Biochemist: How does a small helical binder grip a site that mixes greasy helix side chains with loops rich in proline and arginine? The target is a DinB family protein from a Gemmatimonadaceae bacterium.

Target sequence: MTATRTPPTVRIPQRQLHEQLITRARRSRERITALARPLDTGRLLQRPAPDSWSAGELLEHLCLSDEVYAEGRRSLVGRGRTDAGAPLREWRPTLLGALMAWSLESPRPLKAPKAFTPGPSPRNGVVEAYLAIDSAVTRQMDDAAALDWRALRMAPPSLPPVVRLNLGDVYRISVIHVERHAAQLERIIAKL

Starting minibinder, our first template: MITSEELHKFEWNQLLNDIEGLLEDAKENYPENYEELKKEVDEFAEEYAKLDPEGAAFLKSLK

Backbone model:
Amino acid sequence: MTATRTPPTVRIPQRQLHEQLITRARRSRERITALARPLDTGRLLQRPAPDSWSAGELLEHLCLSDEVYAEGRRSLVGRGRTDAGAPLREWRPTLLGALMAWSLESPRPLKAPKAFTPGPSPRNGVVEAYLAIDSAVTRQMDDAAALDWRALRMAPPSLPPVVRLNLGDVYRISVIHVERHAAQLERIIAKL
Amino acid sequence: MITSEELHKFEWNQLLNDIEGLLEDAKENYPENYEELKKEVDEFAEEYAKLDPEGAAFLKSLK
């Protein structure tokens, strides 16, 4: 079932998670492509309001966010061994993975920024850079289909090493993060 | 002593508060998941206890 938001603490076969994440990622990619590719440079860089990001800034944020996790993801996949049973076994998030998914899908965190923070300056060709990154992530998910996503764990870059994410958490959080910002991108463009 | 900069682990303290929020949300909206989540939080607290015994006690006290 791909139409409903899953609870933060979900237990499903890894293959089902994989299929859900690919479906969601493709939907988000189509949405972002349709919204961003028609933008000329002026509109790509235009903030619709002084306290809002431009589309370019938002896309750069997505690139930078992925780049923070890309090496760790690559290391996890490189350490993985093919395990034919893994797609059928139960996957579940780590505590941190559940927290991050919950936070991204339920914007009730009480913490607010002290002041508006401008987005990162977009690189040249940021739309195509993002689409290449998105393709690389979904390709990696498919290539990793027979790895045990629950067993492969990494420390997140910005937190103490006692806190862990599994490979499925990293993919799931990436997909949710993109969905959240696809909706934001749509709002940015609607305001011109 | 560990510096207050290490305890600016305000990101860490924010994580602890987020765990409380997640548990409260799960208890209210996903009660079938709550018991497992609470167990995960208790296990996390045990892993953290050497670094921050008071934070670990806080997590174990959550309902």

Structural biologist: It has to cover nonpolar surface without stranding charges. Every structure and outcome here comes from a prediction model, with no assay behind it.

Biochemist: Take D25A+E36G+F44L. Binder D25 hydrogen-bonds to target W102, E36 forms salt bridges with target R11 and R92, and F44 lies against target L95 and V163.

Structural biologist: That candidate is predicted to weaken binding and cannot be placed reliably. Polar links and nonpolar bulk go together, and glycine may loosen the second helix, so the blame is unresolved.

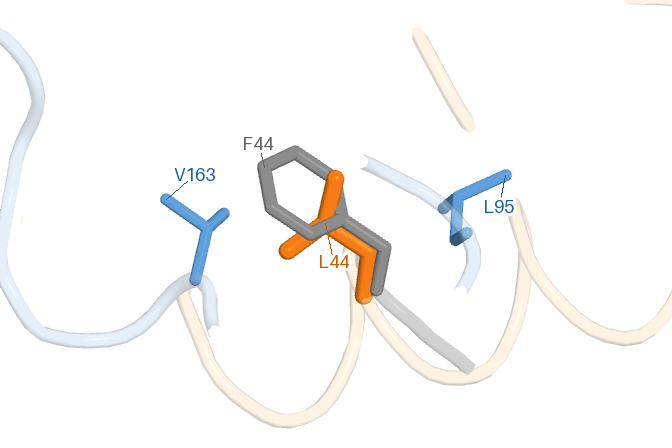
F44L beside target L95 and V163, with the old side chain gray, the new one orange and target residues blue. Here and below, any dashes link polar atoms that lie close in one sampled model; a bond that most other predictions lack is treated as absent in the text.

Biochemist: What about L15K+E36Q+Y48L? L15 contacts target L99, E36 has its salt bridges, and Y48 grazes target V162.

Structural biologist: Predicted binding is about unchanged, so the template stays. K15 reaches target L99 and L159, presumably with its hydrocarbon stem, Q36 only brushes R92, and L48 still grazes V162. The salt bridges of E36 look dispensable here.

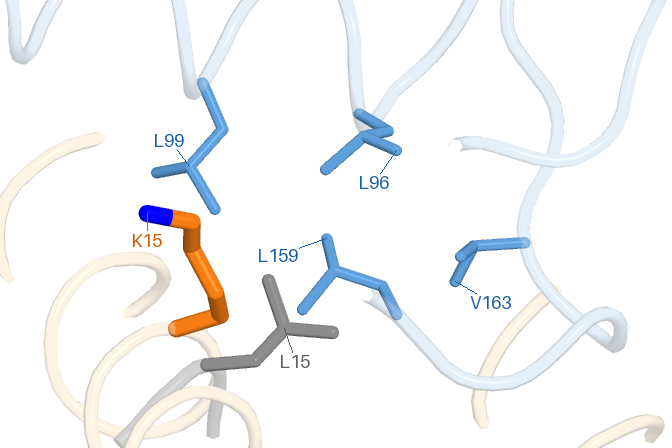
L15K near target L96, L99, L159 and V163.

Biochemist: And W12V+Q14Y+N29Y+Y30I? W12 meets target P160, Q14 target K111, and Y30 target P7 and P8; N29 has no lasting partner.

Structural biologist: It is less likely to bind, by the model, and its placement is uncertain. Aromatic faces suit proline rings, so losing W12 and Y30 is one plausible cause.

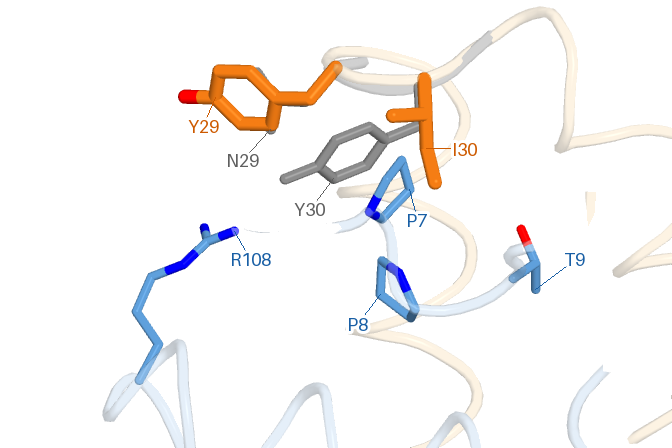
Y30I and N29Y overlaid on the template's pose, near target P7, P8, T9 and R108.

Biochemist: Consider L22S+K27E+N33H+L37F. L22 sits among target P8, L99 and W102. N33 hydrogen-bonds to target T9, which L37 also touches, while K27 is free.

Structural biologist: Binding is predicted to weaken, with no dependable pose. Serine would leave that nonpolar patch poorly covered, though the other substitutions may contribute.

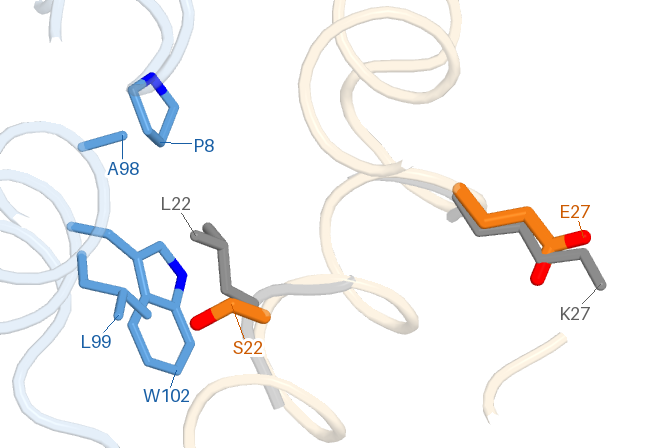
L22S and K27E overlaid on the template's pose, near target P8, A98, L99 and W102.

Biochemist: How does E11V+W12S+D18V+L37E fare? E11 skims target S158 and L159, W12 covers P160, D18 leans on L99, and L37 on T9.

Structural biologist: By the model, it is less likely to bind, and no clear arrangement emerges. Making W12 and L37 polar may sacrifice both target contact and support for the binder's fold.

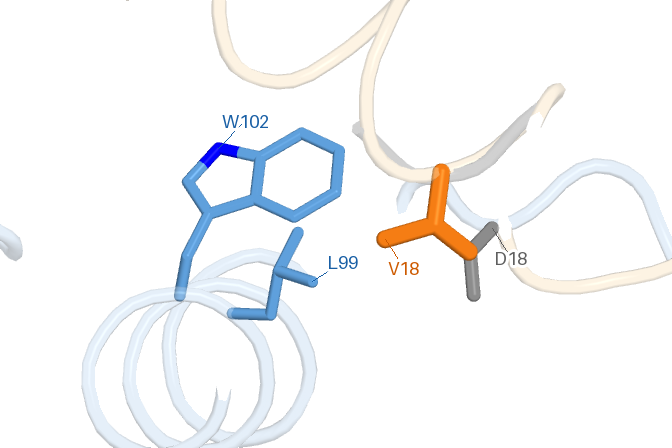
D18V overlaid on the template's pose, near target L99 and W102.

Biochemist: What does L22A do alone, where leucine contacts target P8, L99 and W102?

Structural biologist: It is predicted to weaken binding, leaving the pose unresolved. This result belongs to position 22: a methyl group probably cannot fill the space between those residues.

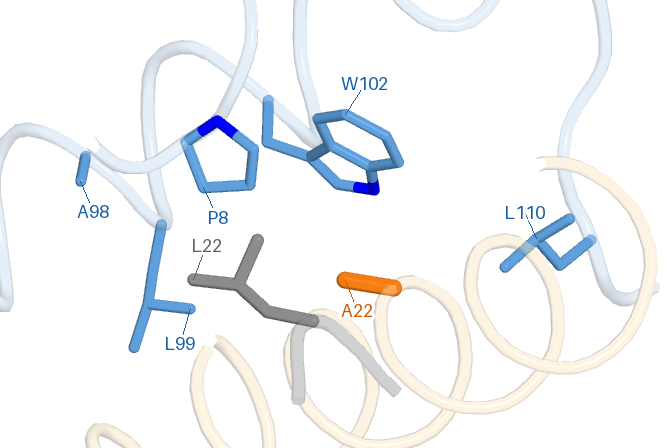
L22A near target P8, A98, L99, W102 and L110.

Biochemist: Take E11R+Y30T+E36D. E11 skims target S158 and L159, Y30 covers P7 and P8, and E36 pairs with R11 and R92.

Structural biologist: The model finds it about as likely to bind, and the template stands. Binder R11 has no steady partner, T30 touches P7 and hydrogen-bonds to T9, and D36 keeps the bridge to target R11. Binder D18 and N33 gain contacts with W102 and R11 respectively, while D25 and N33 each give up a hydrogen bond. Gains and losses may cancel.

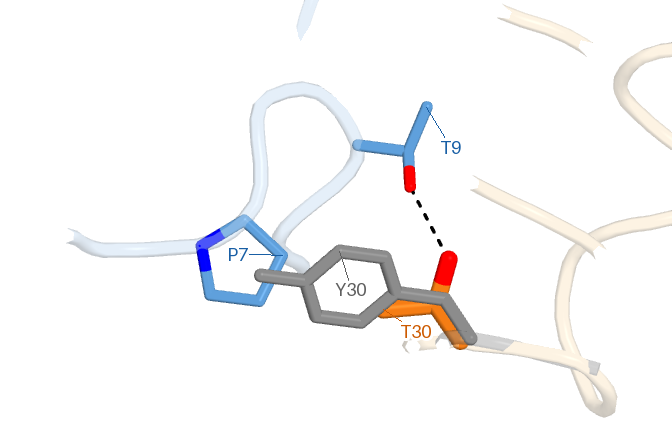
Y30T near target P7 and T9, with the template overlaid on the candidate's pose.

Biochemist: And L22R, replacing the leucine between target P8, L99 and W102?

Structural biologist: Arginine makes it less likely to bind, by the model, with no trustworthy placement. Length is apparently not enough, as a charge is costly to bury among nonpolar neighbours.

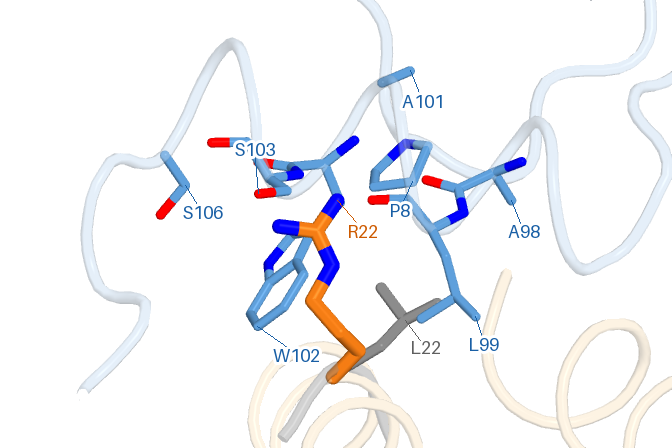
L22R overlaid on the template's pose, near target P8, A98, L99, A101, W102, S103 and S106.

Biochemist: What of L22T+Y30N+E36R? These cover that same patch, the target's P7 and P8, and its R11 and R92, respectively.

Structural biologist: The combination is predicted to weaken binding, and its position is unclear. Threonine may be too small and polar, and binder R36 could repel the target's arginines.

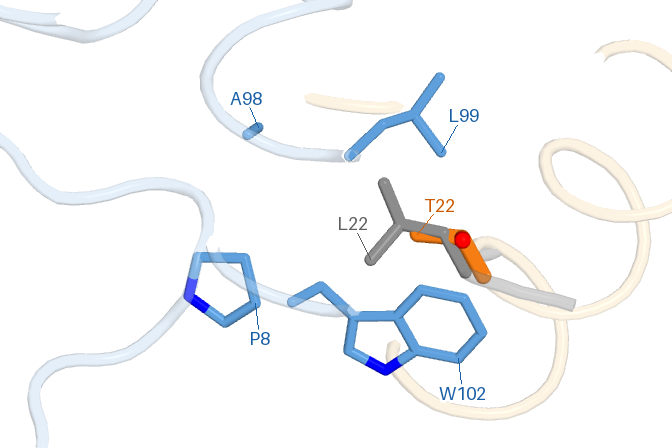
L22T overlaid on the template's pose, near target P8, A98, L99 and W102.

Biochemist: Consider L7Y+E11M+L22Y. L7 has no steady contact, E11 skims target S158 and L159, and L22 meets P8, L99 and W102.

Structural biologist: This is predicted to strengthen binding and becomes the template. Y7 reaches S158, M11 still only skims, and Y22 adds target A98 to leucine's partners. Binder N33 gains P8 but loses its bond to the T9 backbone, and E36 replaces L37 against T9. The larger ring may fill the patch better, though this candidate cannot separate the substitutions.

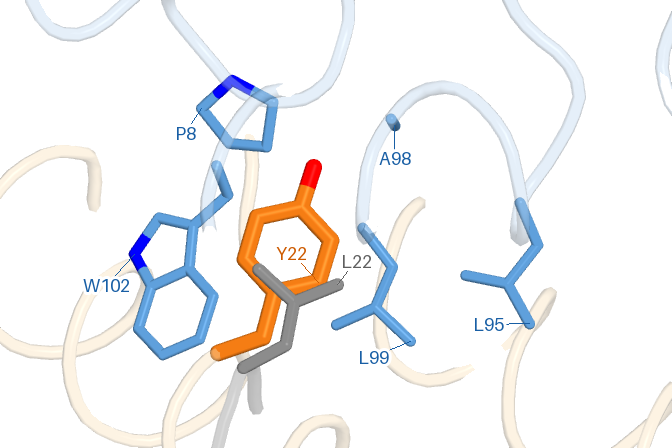
L22Y among target P8, L95, A98, L99 and W102.

Biochemist: From there, W12Y+Y22S+N29E? W12 rests on target P160, Y22 spans P8, A98, L99 and W102, and N29 is free.

Structural biologist: It is far less likely to bind, by the model, and has no reliable pose. Serine keeps a hydroxyl but discards the ring, a likely cost, although W12Y may also matter.

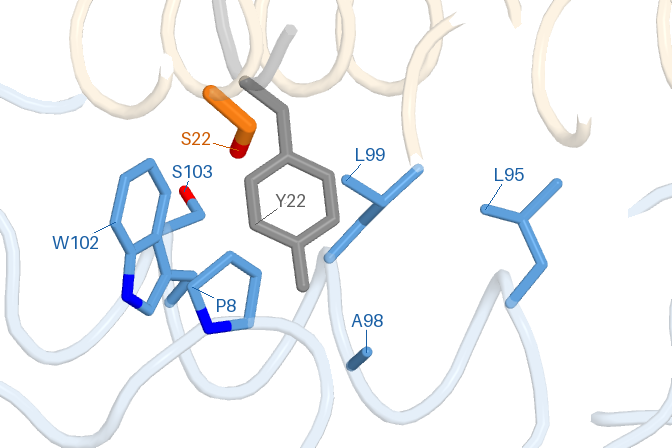
Y22S near target P8, L95, A98, L99, W102 and S103.

Biochemist: What about L15A, shortening the leucine that touches target L99?

Structural biologist: It is predicted to strengthen binding greatly, and is carried forward. A15 only grazes target L96 and L99, but binder H8 now contacts S158 and L159 and hydrogen-bonds to the P157 backbone. Less bulk may let the first helix settle against that loop, which the long lysine tried earlier presumably would not allow.

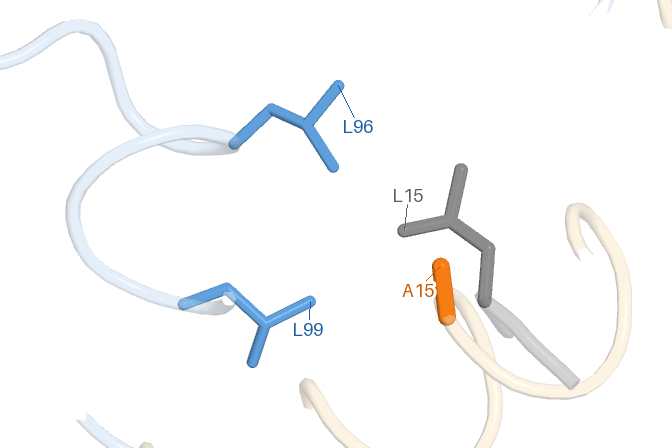
L15A beside target L96 and L99.

Biochemist: And Y7L+Y22S+D25N+N33H? In this template Y7 touches target P113 and S158, and Y22 fills its patch and hydrogen-bonds to the P8 backbone. D25 bonds to W102, while N33 touches P8 and bonds to T9.

Structural biologist: Binding is predicted to weaken sharply, with no convincing placement. Losing the ring at 22 is again a suspect, but so is losing Y7.

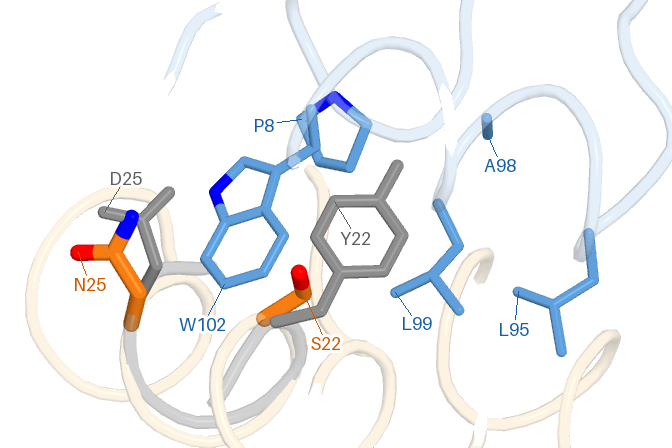
Y22S and D25N overlaid on the template's pose, near target P8, L95, A98, L99 and W102.

Biochemist: How about F10K+N17K+E24K+N33H? Only N33 has steady contacts, with target P8 and T9.

Structural biologist: This candidate is more likely to bind, by the model, and takes over as template. H33 keeps a hydrogen bond to T9 and lies against both P7 and P8, while the lysines find no steady partners. Binder I2 gains target V68, A115 and P157. Histidine's ring may suit the prolines, but its share is unknown. Its presence here suggests it was not the main problem in earlier candidates.

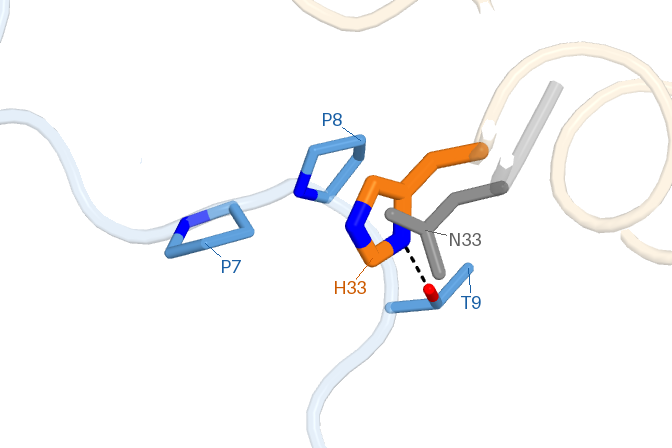
N33H beside target P7, P8 and T9.

Biochemist: Take D18W+Y30E+E47Q+L51R. D18 touches target L99, and Y30 covers P7 and P8 and bonds to the R5 backbone. E47 brushes R153, and L51 meets P160 and V162.

Structural biologist: These are predicted to weaken binding greatly, and the pose becomes uncertain. Two nonpolar contacts get charged replacements, and tryptophan may crowd L99; any of these could be responsible.

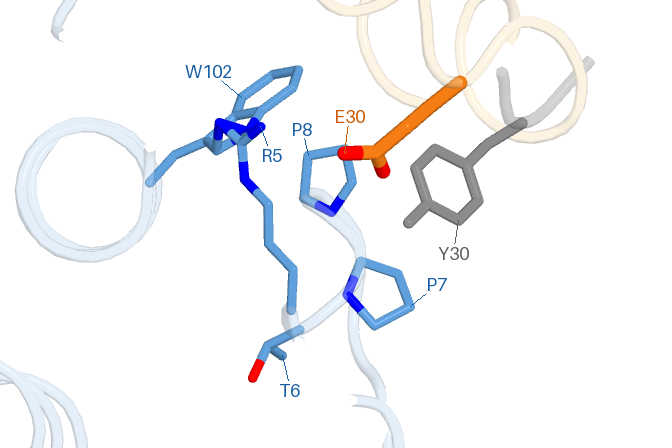
Y30E near target R5, T6, P7, P8 and W102.

Biochemist: What happens with Y22L? The tyrosine now contacts target P8, L95, A98, L99 and W102, and bonds to the P8 backbone.

Structural biologist: Leucine is predicted to weaken binding, so tyrosine stays. L22 retains only L99 and W102, with no hydrogen bond, and distant binder I2 loses V68, A115 and F116. This isolates tyrosine's advantage, probably a broad ring combined with a well-placed hydroxyl.

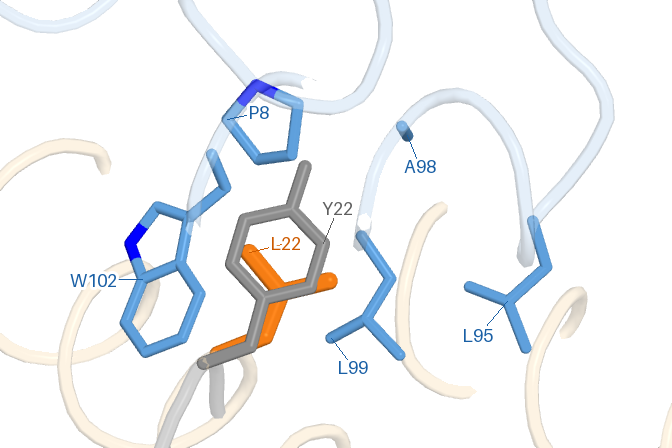
Y22L among target P8, L95, A98, L99 and W102.

Biochemist: Which design comes out best overall?

Structural biologist: The one carrying L7Y+F10K+E11M+L15A+N17K+L22Y+E24K+N33H. By the model, it is far more likely to bind than the start, and its interface is confidently predicted.

Final sequence: MITSEEYHKKMWNQALKDIEGYLKDAKENYPEHYEELKKEVDEFAEEYAKLDPEGAAFLKSLK

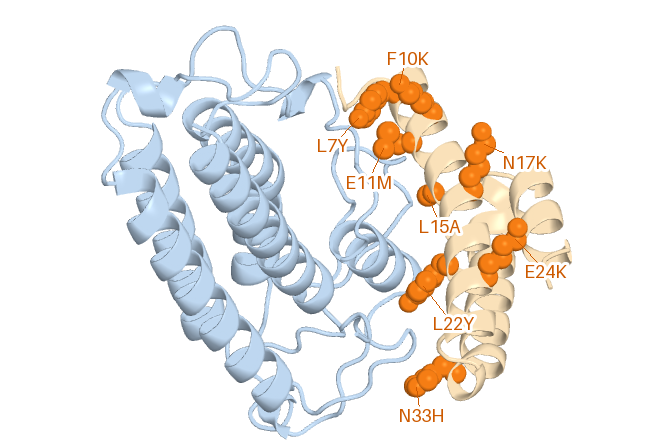
The final complex, with the target pale blue, the binder pale orange and side chains that differ from the start as orange spheres.

Biochemist: So what does this target want from a binder?

Structural biologist: Most clearly, the predictions favor tyrosine at binder position 22, between target P8 and the helix bearing L99 and W102, and a small alanine at 15, with H8 reaching the P157 to P160 loop.

Other preferences rest on modelled contacts and combined substitutions. Rings meet target prolines: Y7 at P113, W12 at P160, and Y30 and H33 at P7 and P8, although threonine is tolerated at 30. Nonpolar I2, I19, V41, F44 and L51 cover greasy surface, and Y48 meets V163. Acidic D25, E36 and E40 pair with target R5, R11 and R92, with some latitude at 36.

The predictions argue against small or charged residues at 22 and favor trimming the leucine at 15. More tentatively, they discourage shrinking W12 or putting charges in place of nonpolar contacts.